Researcher: An aspartate sits on a strand of the small ribosomal subunit protein bS6, in a patch shared with hydrophobic residues and lysines. That protein is our target, and the binder is a nanobody.

The target sequence is: MSFYESVFIVRQDVSLNDIDKIVDDFSKIIKDNNGAIVKKEYWGLRALAYKIGNHKKGHYYLLGLDTTPAVKQELERKMKLNENIIRFLTQKVDSISNEPSPILKNQSTENTPVIDVTAN

The starting binder is: QVQLQESGGGLVQAGGSLRLSCTTSGFTYSIELVSWFRQAPGEEREFVGRITVGSGSTRYADSVKGRFTISRDNAKNTFYLQMNSLKTEDTAVYYCAALDERSYNYYWGQGTQVTVSS

A model of the two together, with the target as the first chain:
Amino acid sequence: MSFYESVFIVRQDVSLNDIDKIVDDFSKIIKDNNGAIVKKEYWGLRALAYKIGNHKKGHYYLLGLDTTPAVKQELERKMKLNENIIRFLTQKVDSISNEPSPILKNQSTENTPVIDVTAN
Amino acid sequence: QVQLQESGGGLVQAGGSLRLSCTTSGFTYSIELVSWFRQAPGEEREFVGRITVGSGSTRYADSVKGRFTISRDNAKNTFYLQMNSLKTEDTAVYYCAALDERSYNYYWGQGTQVTVSS
Repeated sequence: MSFYESVFIVRQDVSLNDIDKIVDDFSKIIKDNNGAIVKKEYWGLRALAYKIGNHKKGHYYLLGLDTTPAVKQELERKMKLNENIIRFLTQKVDSISNEPSPILKNQSTENTPVIDVTAN
Repeated sequence: QVQLQESGGGLVQAGGSLRLSCTTSGFTYSIELVSWFRQAPGEEREFVGRITVGSGSTRYADSVKGRFTISRDNAKNTFYLQMNSLKTEDTAVYYCAALDERSYNYYWGQGTQVTVSS
């Protein structure tokens, strides 16, 4: 058993409900093979670094995995076969933090406080 | 506040037995599973075994299969690792970890030392 972080990008035109179904299907591959999902974060609809097909944006999703290399490879194989997955990257890590990922913290810190413009 | 505390570690001779306890408290939601890991000095952390709380299903690493057994008490706040036929290569710090069913947070104890002498 090793820890992995898997980031994948879903086509822009896929609904949030269908994204949840995709995530559930991927999670089931891990759980059915005695692994665990130990982090699950939606990072939002974001611009792609370059256009993939006709898409300029995609839904970013993170899964933290506690599983074997063989099951990780099977998950990646299923991601390749799913036409709604534009791209994915899975990395072995030493541990998975319970803290929200930095990309979510940066989004929070990028929000400005309420700008109060008072005029009579 | 979520807390896990391992206990029951110690020194034991090869061929002996030892039972570790993992006491859990402070979970807001149900525990989905509890895993045991171990780590010897200078080595990577190794999976030992897991119990899925809802089903009672267990799984073990090949290195301990048939020798180690995971169980829980009826109050469902303490998990046990029964270690039989201990070998010197079982020497390690043993950790329990529990997965929160709804948050997906994986909480770890501080570990308990097991030393198996020949």

How do they meet?

Modeller: All the structures and outcomes here are predicted, not measured, so real binding may differ. Numbering runs sequentially along each chain, without an antibody scheme.

The aspartate is target Asp66, which forms a salt bridge with Arg50 in CDR2, the binder's second binding loop. In CDR3, Leu99, Tyr104 and Tyr106 gather around target Val38, while the binder's framework rests against target Met1 and Phe3.

Researcher: The first step changes binder Thr52 to Val in CDR2 and Asn105 to Thr in CDR3. What happens?

Modeller: Predicted binding is far stronger, and both replacements carry forward. Thr52 has no steady contact, whereas Val52 grazes target Gly35 and Ala36, a small nonpolar surface that may suit a methyl better than a hydroxyl. Thr105 gives up the contact Asn105 has with target Asn98. The binder also shifts, gaining hydrogen bonds from its Ser57 and Arg59 to the target backbone. Neither replacement can take the credit alone.

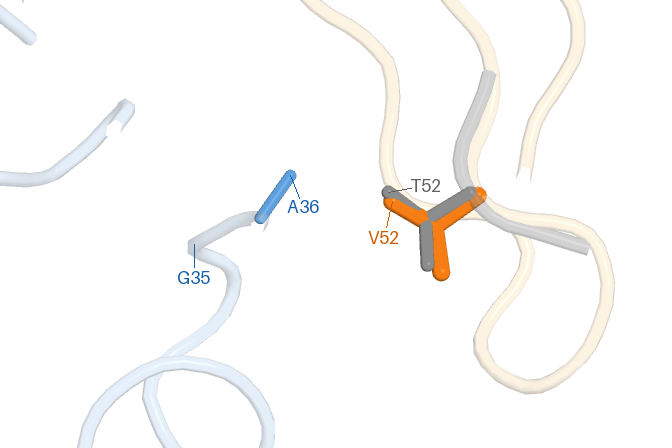
Thr52 to Val near target Gly35 and Ala36, with the old binder laid onto the new pose, the old side chain gray, the new one orange and target residues blue. Each close-up shows one of several predicted models, with close polar atoms joined by dashes; the description keeps to bonds found in a majority of the models.

Researcher: What about Glu32 to Tyr, in CDR1?

Modeller: It ranks better and becomes the best design so far. Glutamate makes a salt bridge with Lys31 on a target helix. Tyrosine instead lies against target Lys31 and Ala36 and hydrogen-bonds to the backbone of target Ile37. A ring that covers surface and reaches the strand seems to be worth more here than the charge pair.

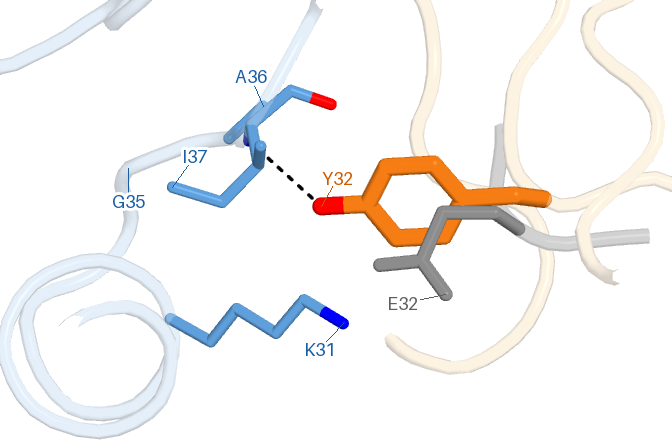
Glu32 to Tyr beside target Lys31, Gly35, Ala36 and Ile37.

Researcher: Suppose we change Arg59 to Asp in CDR2 and return Thr105 to Asn.

Modeller: That ranks far worse, so neither is kept. Arg59 lies against target Met1 and Asp66, but Asp59 meets target Asn34 as the binder moves. Asn105 regains target Asn98, while binder Tyr32 loses its hydrogen bond to the strand. This step cannot separate the two replacements.

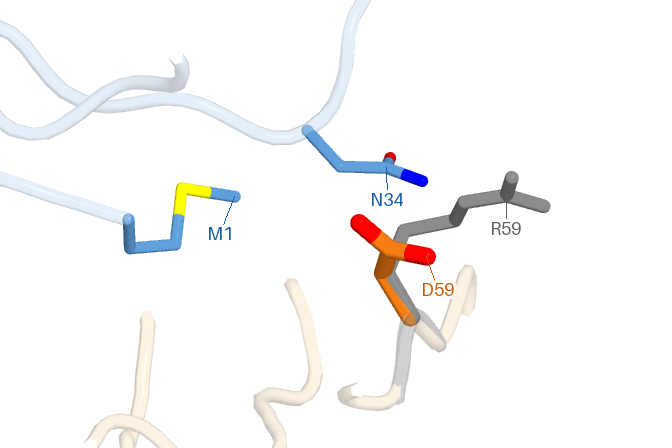
Arg59 to Asp near target Met1 and Asn34, with the old binder laid onto the new pose.

Researcher: And Leu33 to Val in CDR1, with Arg50 to Lys?

Modeller: Predicted binding is much weaker. In the best design so far, Leu33 brushes target Ala36, Ile37 and Val38, and Arg50 pairs with target Asp66. The variant cannot be placed reliably, so it has no contacts to interpret. Lysine keeps the charge but lacks arginine's broad hydrogen-bonding group, and valine is shorter than leucine. Either could matter.

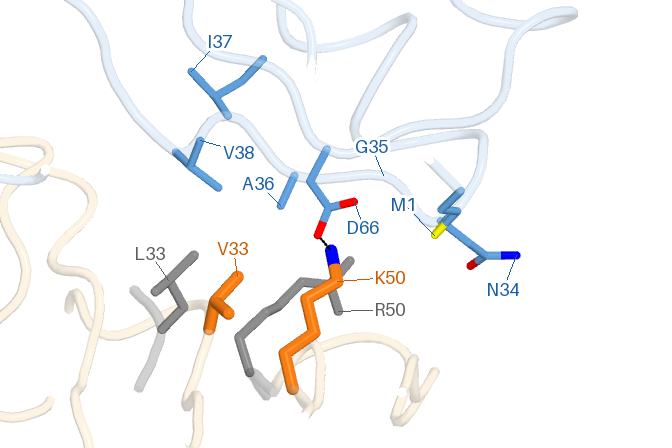
Arg50 to Lys and Leu33 to Val, with target residues including Ala36, Val38 and Asp66.

Researcher: In CDR3, how do Tyr104 to Lys and Tyr106 to Arg fare?

Modeller: The pair ranks far worse. Tyr104 lies along target Ile37, Lys39 and Lys40 and hydrogen-bonds to the Ile37 backbone. Tyr106 bonds to the backbone of target Val38 and touches target Asn98. With both replaced, no dependable arrangement emerges. Losing two rings and bringing positive charge toward the target's lysines are both plausible causes.

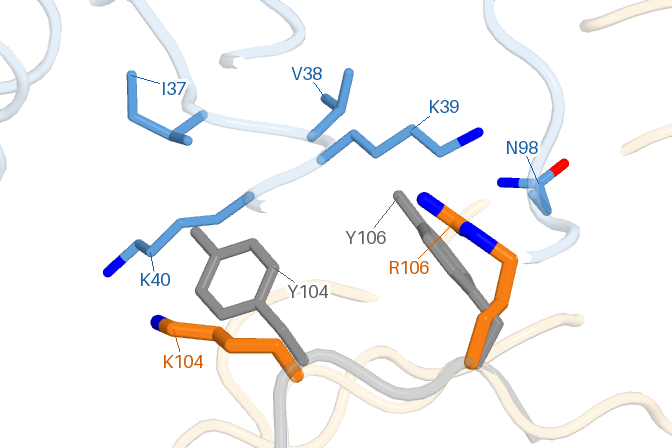
Tyr104 to Lys and Tyr106 to Arg, laid onto the earlier pose, beside target Ile37 through Lys40 and Asn98.

Researcher: What if the tyrosine moves along CDR1, through Tyr32 to Glu and Leu33 to Tyr?

Modeller: Predicted binding weakens sharply. Glu32 recovers the salt bridge with target Lys31, and Tyr33, where leucine makes only light contact, takes over the packing against target Ala36 and the bond to target Ile37. Those contacts look reasonable and do not explain the loss, although the binder does move.

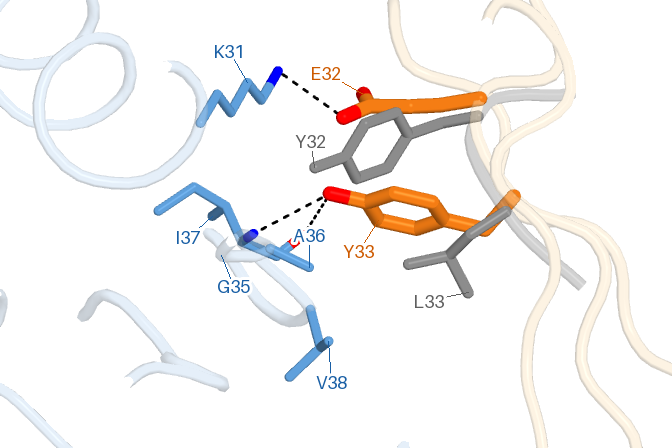
Tyr32 to Glu and Leu33 to Tyr beside target Lys31 and Gly35 through Val38.

Researcher: Next comes Ser55 to Asn in CDR2, with Tyr106 to Trp.

Modeller: The ranking is essentially unchanged, and the best design so far stands. Asn55 just reaches target Lys31, where serine has no lasting contact. Trp106 does what tyrosine does, bonding to the backbone of target Val38 and resting on target Asn98, so the larger ring appears to be tolerated.

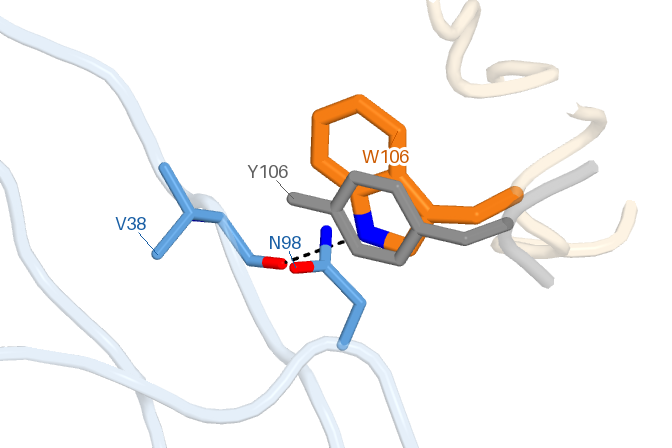
Tyr106 to Trp beside target Val38 and Asn98.

Researcher: How about Leu33 to Met together with Arg59 to Tyr?

Modeller: This ranks much worse. Met33 sits more firmly on target Ala36 than leucine does, and Tyr59 keeps target Met1 but trades target Asp66 for Asn34. The binder shifts, and its Tyr32 loses both target Lys31 and the bond to the strand, which may outweigh the local gains.

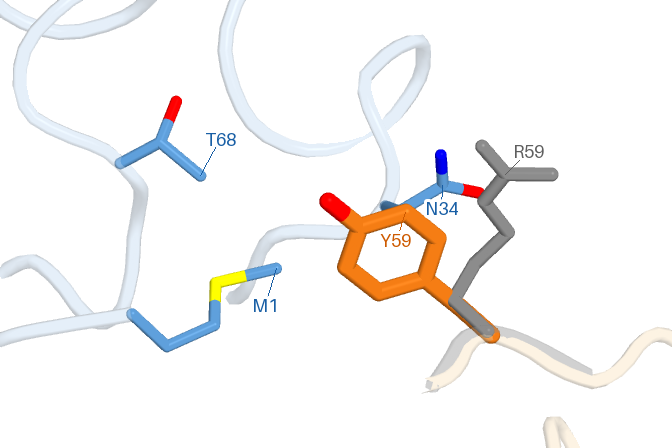
Arg59 to Tyr near target Met1, Asn34 and Thr68, with the old binder laid onto the new pose.

Researcher: What does Arg59 to Asp do alone?

Modeller: It makes predicted binding far weaker. Arginine's packing against target Met1 and Asp66 gives way to glancing contact with target Met1 and Asn34. In the shifted pose, binder Tyr32 again loses its hydrogen bond, binder Phe47 leaves target Phe3, and binder Glu44 approaches the like-charged target Asp94. The cost may come from this wider rearrangement.

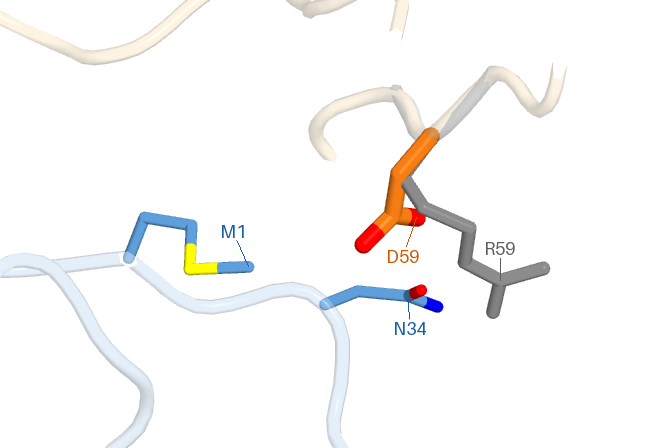
Arg59 to Asp beside target Met1 and Asn34, with the old binder overlaid on the new pose.

Researcher: And Tyr32 to Glu combined with Tyr106 to Trp?

Modeller: The design ranks worse. Trp106 keeps the tyrosine's contacts and adds packing against target Val38. Glu32 exchanges the ring's packing and backbone bond for the salt bridge with target Lys31. Since the second step favors tyrosine there in isolation, position 32 is the likelier cause.

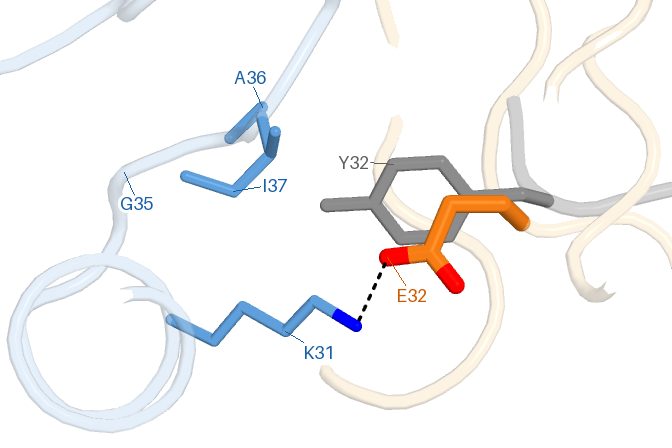
Tyr32 to Glu with target Lys31, Gly35, Ala36 and Ile37.

Researcher: What follows from Leu99 to Trp and Tyr104 to Leu, both in CDR3?

Modeller: Much weaker predicted binding. Leu99 normally covers target Val38 while Tyr104 runs along the same strand, but this variant has no trustworthy placement. Tryptophan may crowd the valine, and leucine has neither a flat ring nor a hydroxyl. Their separate effects are unknown.

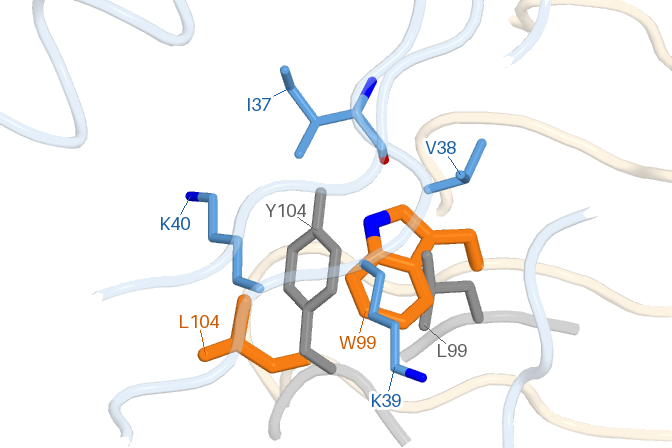
Tyr104 to Leu and Leu99 to Trp along target Ile37, Val38, Lys39 and Lys40.

Researcher: Take Arg50 to Leu by itself.

Modeller: It ranks worse. The salt bridge with target Asp66 disappears, and leucine only skims target Phe3, Val38 and Asp66. A shorter, nonpolar side chain apparently cannot make up for leaving that carboxylate without its partner.

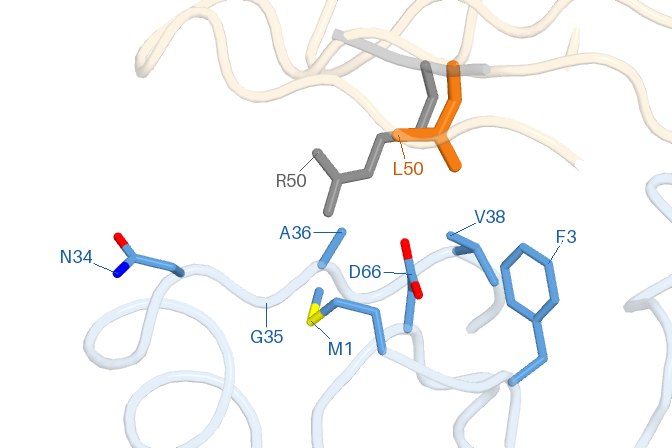
Arg50 to Leu among target residues including Phe3, Val38 and Asp66.

Researcher: What about Tyr32 to Glu with Tyr104 to Gln?

Modeller: Predicted binding falls a long way. Both tyrosines pack against the target and hydrogen-bond to the backbone of its Ile37, and without them the binder's position is uncertain. Flexible polar side chains can form hydrogen bonds, but probably cannot replace the surface the rings cover.

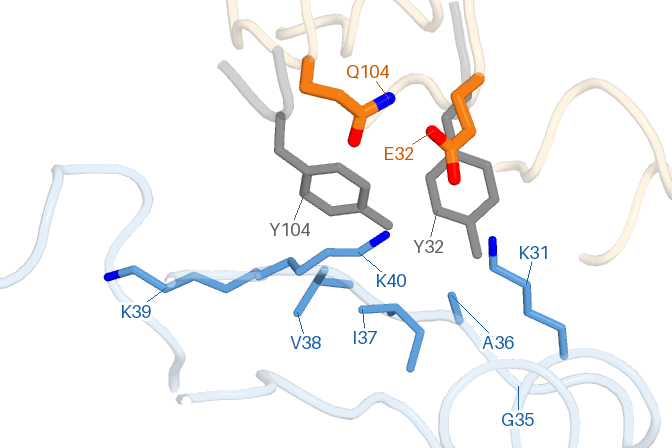
Tyr104 to Gln and Tyr32 to Glu, laid onto the earlier pose, near target Lys31 and Gly35 through Lys40.

Researcher: And Arg50 to Ser with Tyr104 to Phe?

Modeller: That pair ranks far worse. Serine cannot form arginine's salt bridge with target Asp66, and phenylalanine keeps the ring but drops the hydroxyl that may supply the bond to target Ile37. No reliable pose is available to check this, and the hydroxyl's own contribution is not isolated.

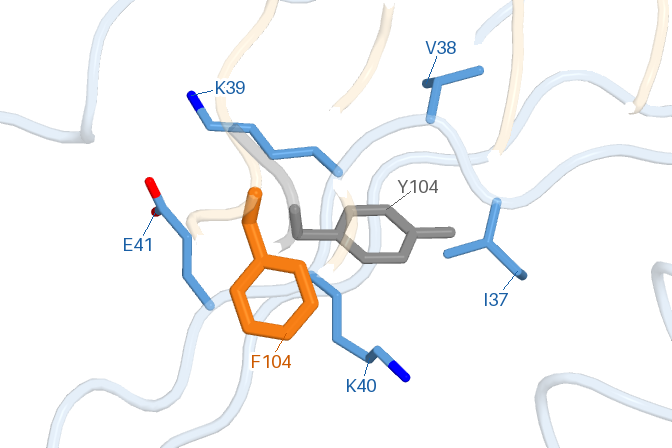
Tyr104 to Phe beside target Ile37 through Glu41.

Researcher: How does the binder respond to Tyr32 to Asp and Val52 to Thr?

Modeller: Its predicted binding is much weaker. Asp32 keeps none of the tyrosine's contacts, and Thr52 loses valine's light touch on target Ala36. As the pose shifts, binder Tyr104 also loses its bond to target Ile37, suggesting that the loops help hold one another on the strand.

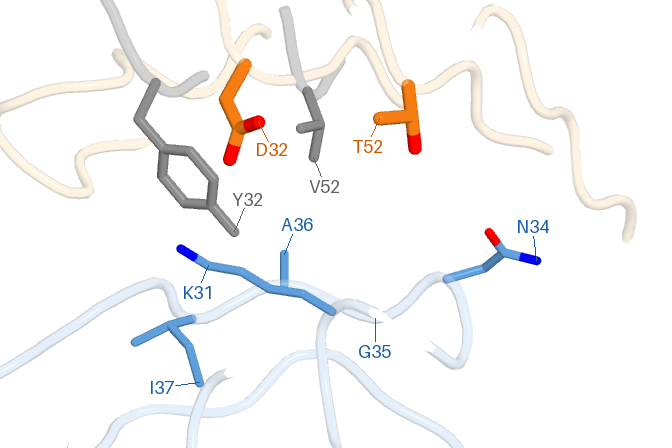
Tyr32 to Asp and Val52 to Thr near target Lys31 and Asn34 through Ile37.

Researcher: What happens with Arg59 to Asp and Tyr106 to Trp together?

Modeller: The combination ranks better, and both are kept. Asp59 now holds arginine's place against target Met1 and Asp66, despite the like charges. Trp106 stays on target Asn98 but loses the backbone bond to target Val38. Binder Arg50 gains a bond to the backbone of target Asn34 and contact with target Ala36, and binder Ser57 settles against that asparagine.

Asp59 alone ranks far worse, so its effect depends on Trp106. Perhaps the larger ring helps prevent the shift in pose, but the contacts do not fully explain the gain.

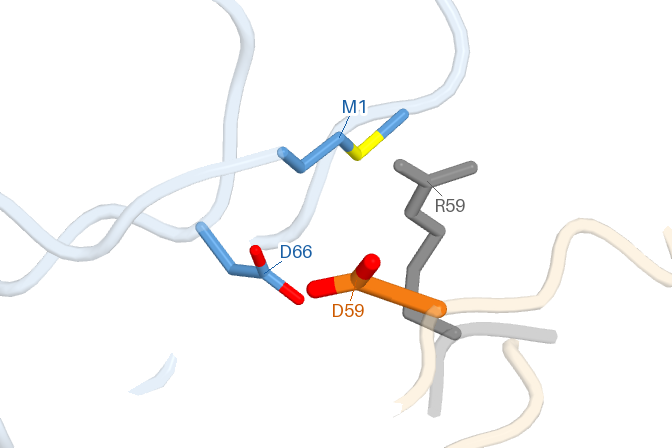
Arg59 to Asp beside target Met1 and Asp66.

Researcher: Which design is best overall?

Modeller: That one, carrying Tyr32, Val52, Asp59, Thr105 and Trp106. It ranks far better than the start, and its interface is predicted with confidence.

Its sequence is: QVQLQESGGGLVQAGGSLRLSCTTSGFTYSIYLVSWFRQAPGEEREFVGRIVVGSGSTDYADSVKGRFTISRDNAKNTFYLQMNSLKTEDTAVYYCAALDERSYTWYWGQGTQVTVSS

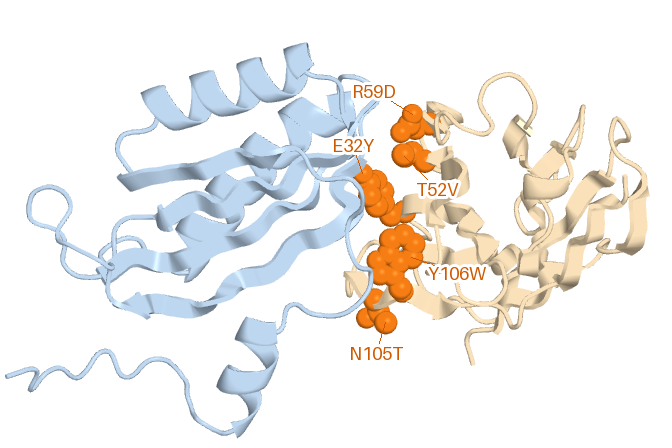
The whole final complex, with the target pale blue, the binder pale orange and side chains that differ from the start as orange spheres.

Researcher: So what does this target want from a binder?

Modeller: The predictions favor tyrosines at binder positions 32 and 104, both bonding to the backbone of target Ile37 while lying against nearby lysines. They favor arginine at binder position 50, paired with target Asp66. Around these, the best design has Leu99 on target Val38, Phe47 on target Phe3, and Trp106 and Trp108 on target Asn98. Binder Val52 and Thr105 are supported as a pair, and Asp59 only alongside Trp106.

They disfavor acidic residues at binder position 32, even with a salt bridge available, and the loss of Arg50. Every variant replacing binder Leu33 or Tyr104 also ranks far worse, though each includes a second replacement. Above all, they favor keeping both tyrosines anchored on the strand and judging each replacement together with the rest of the binder.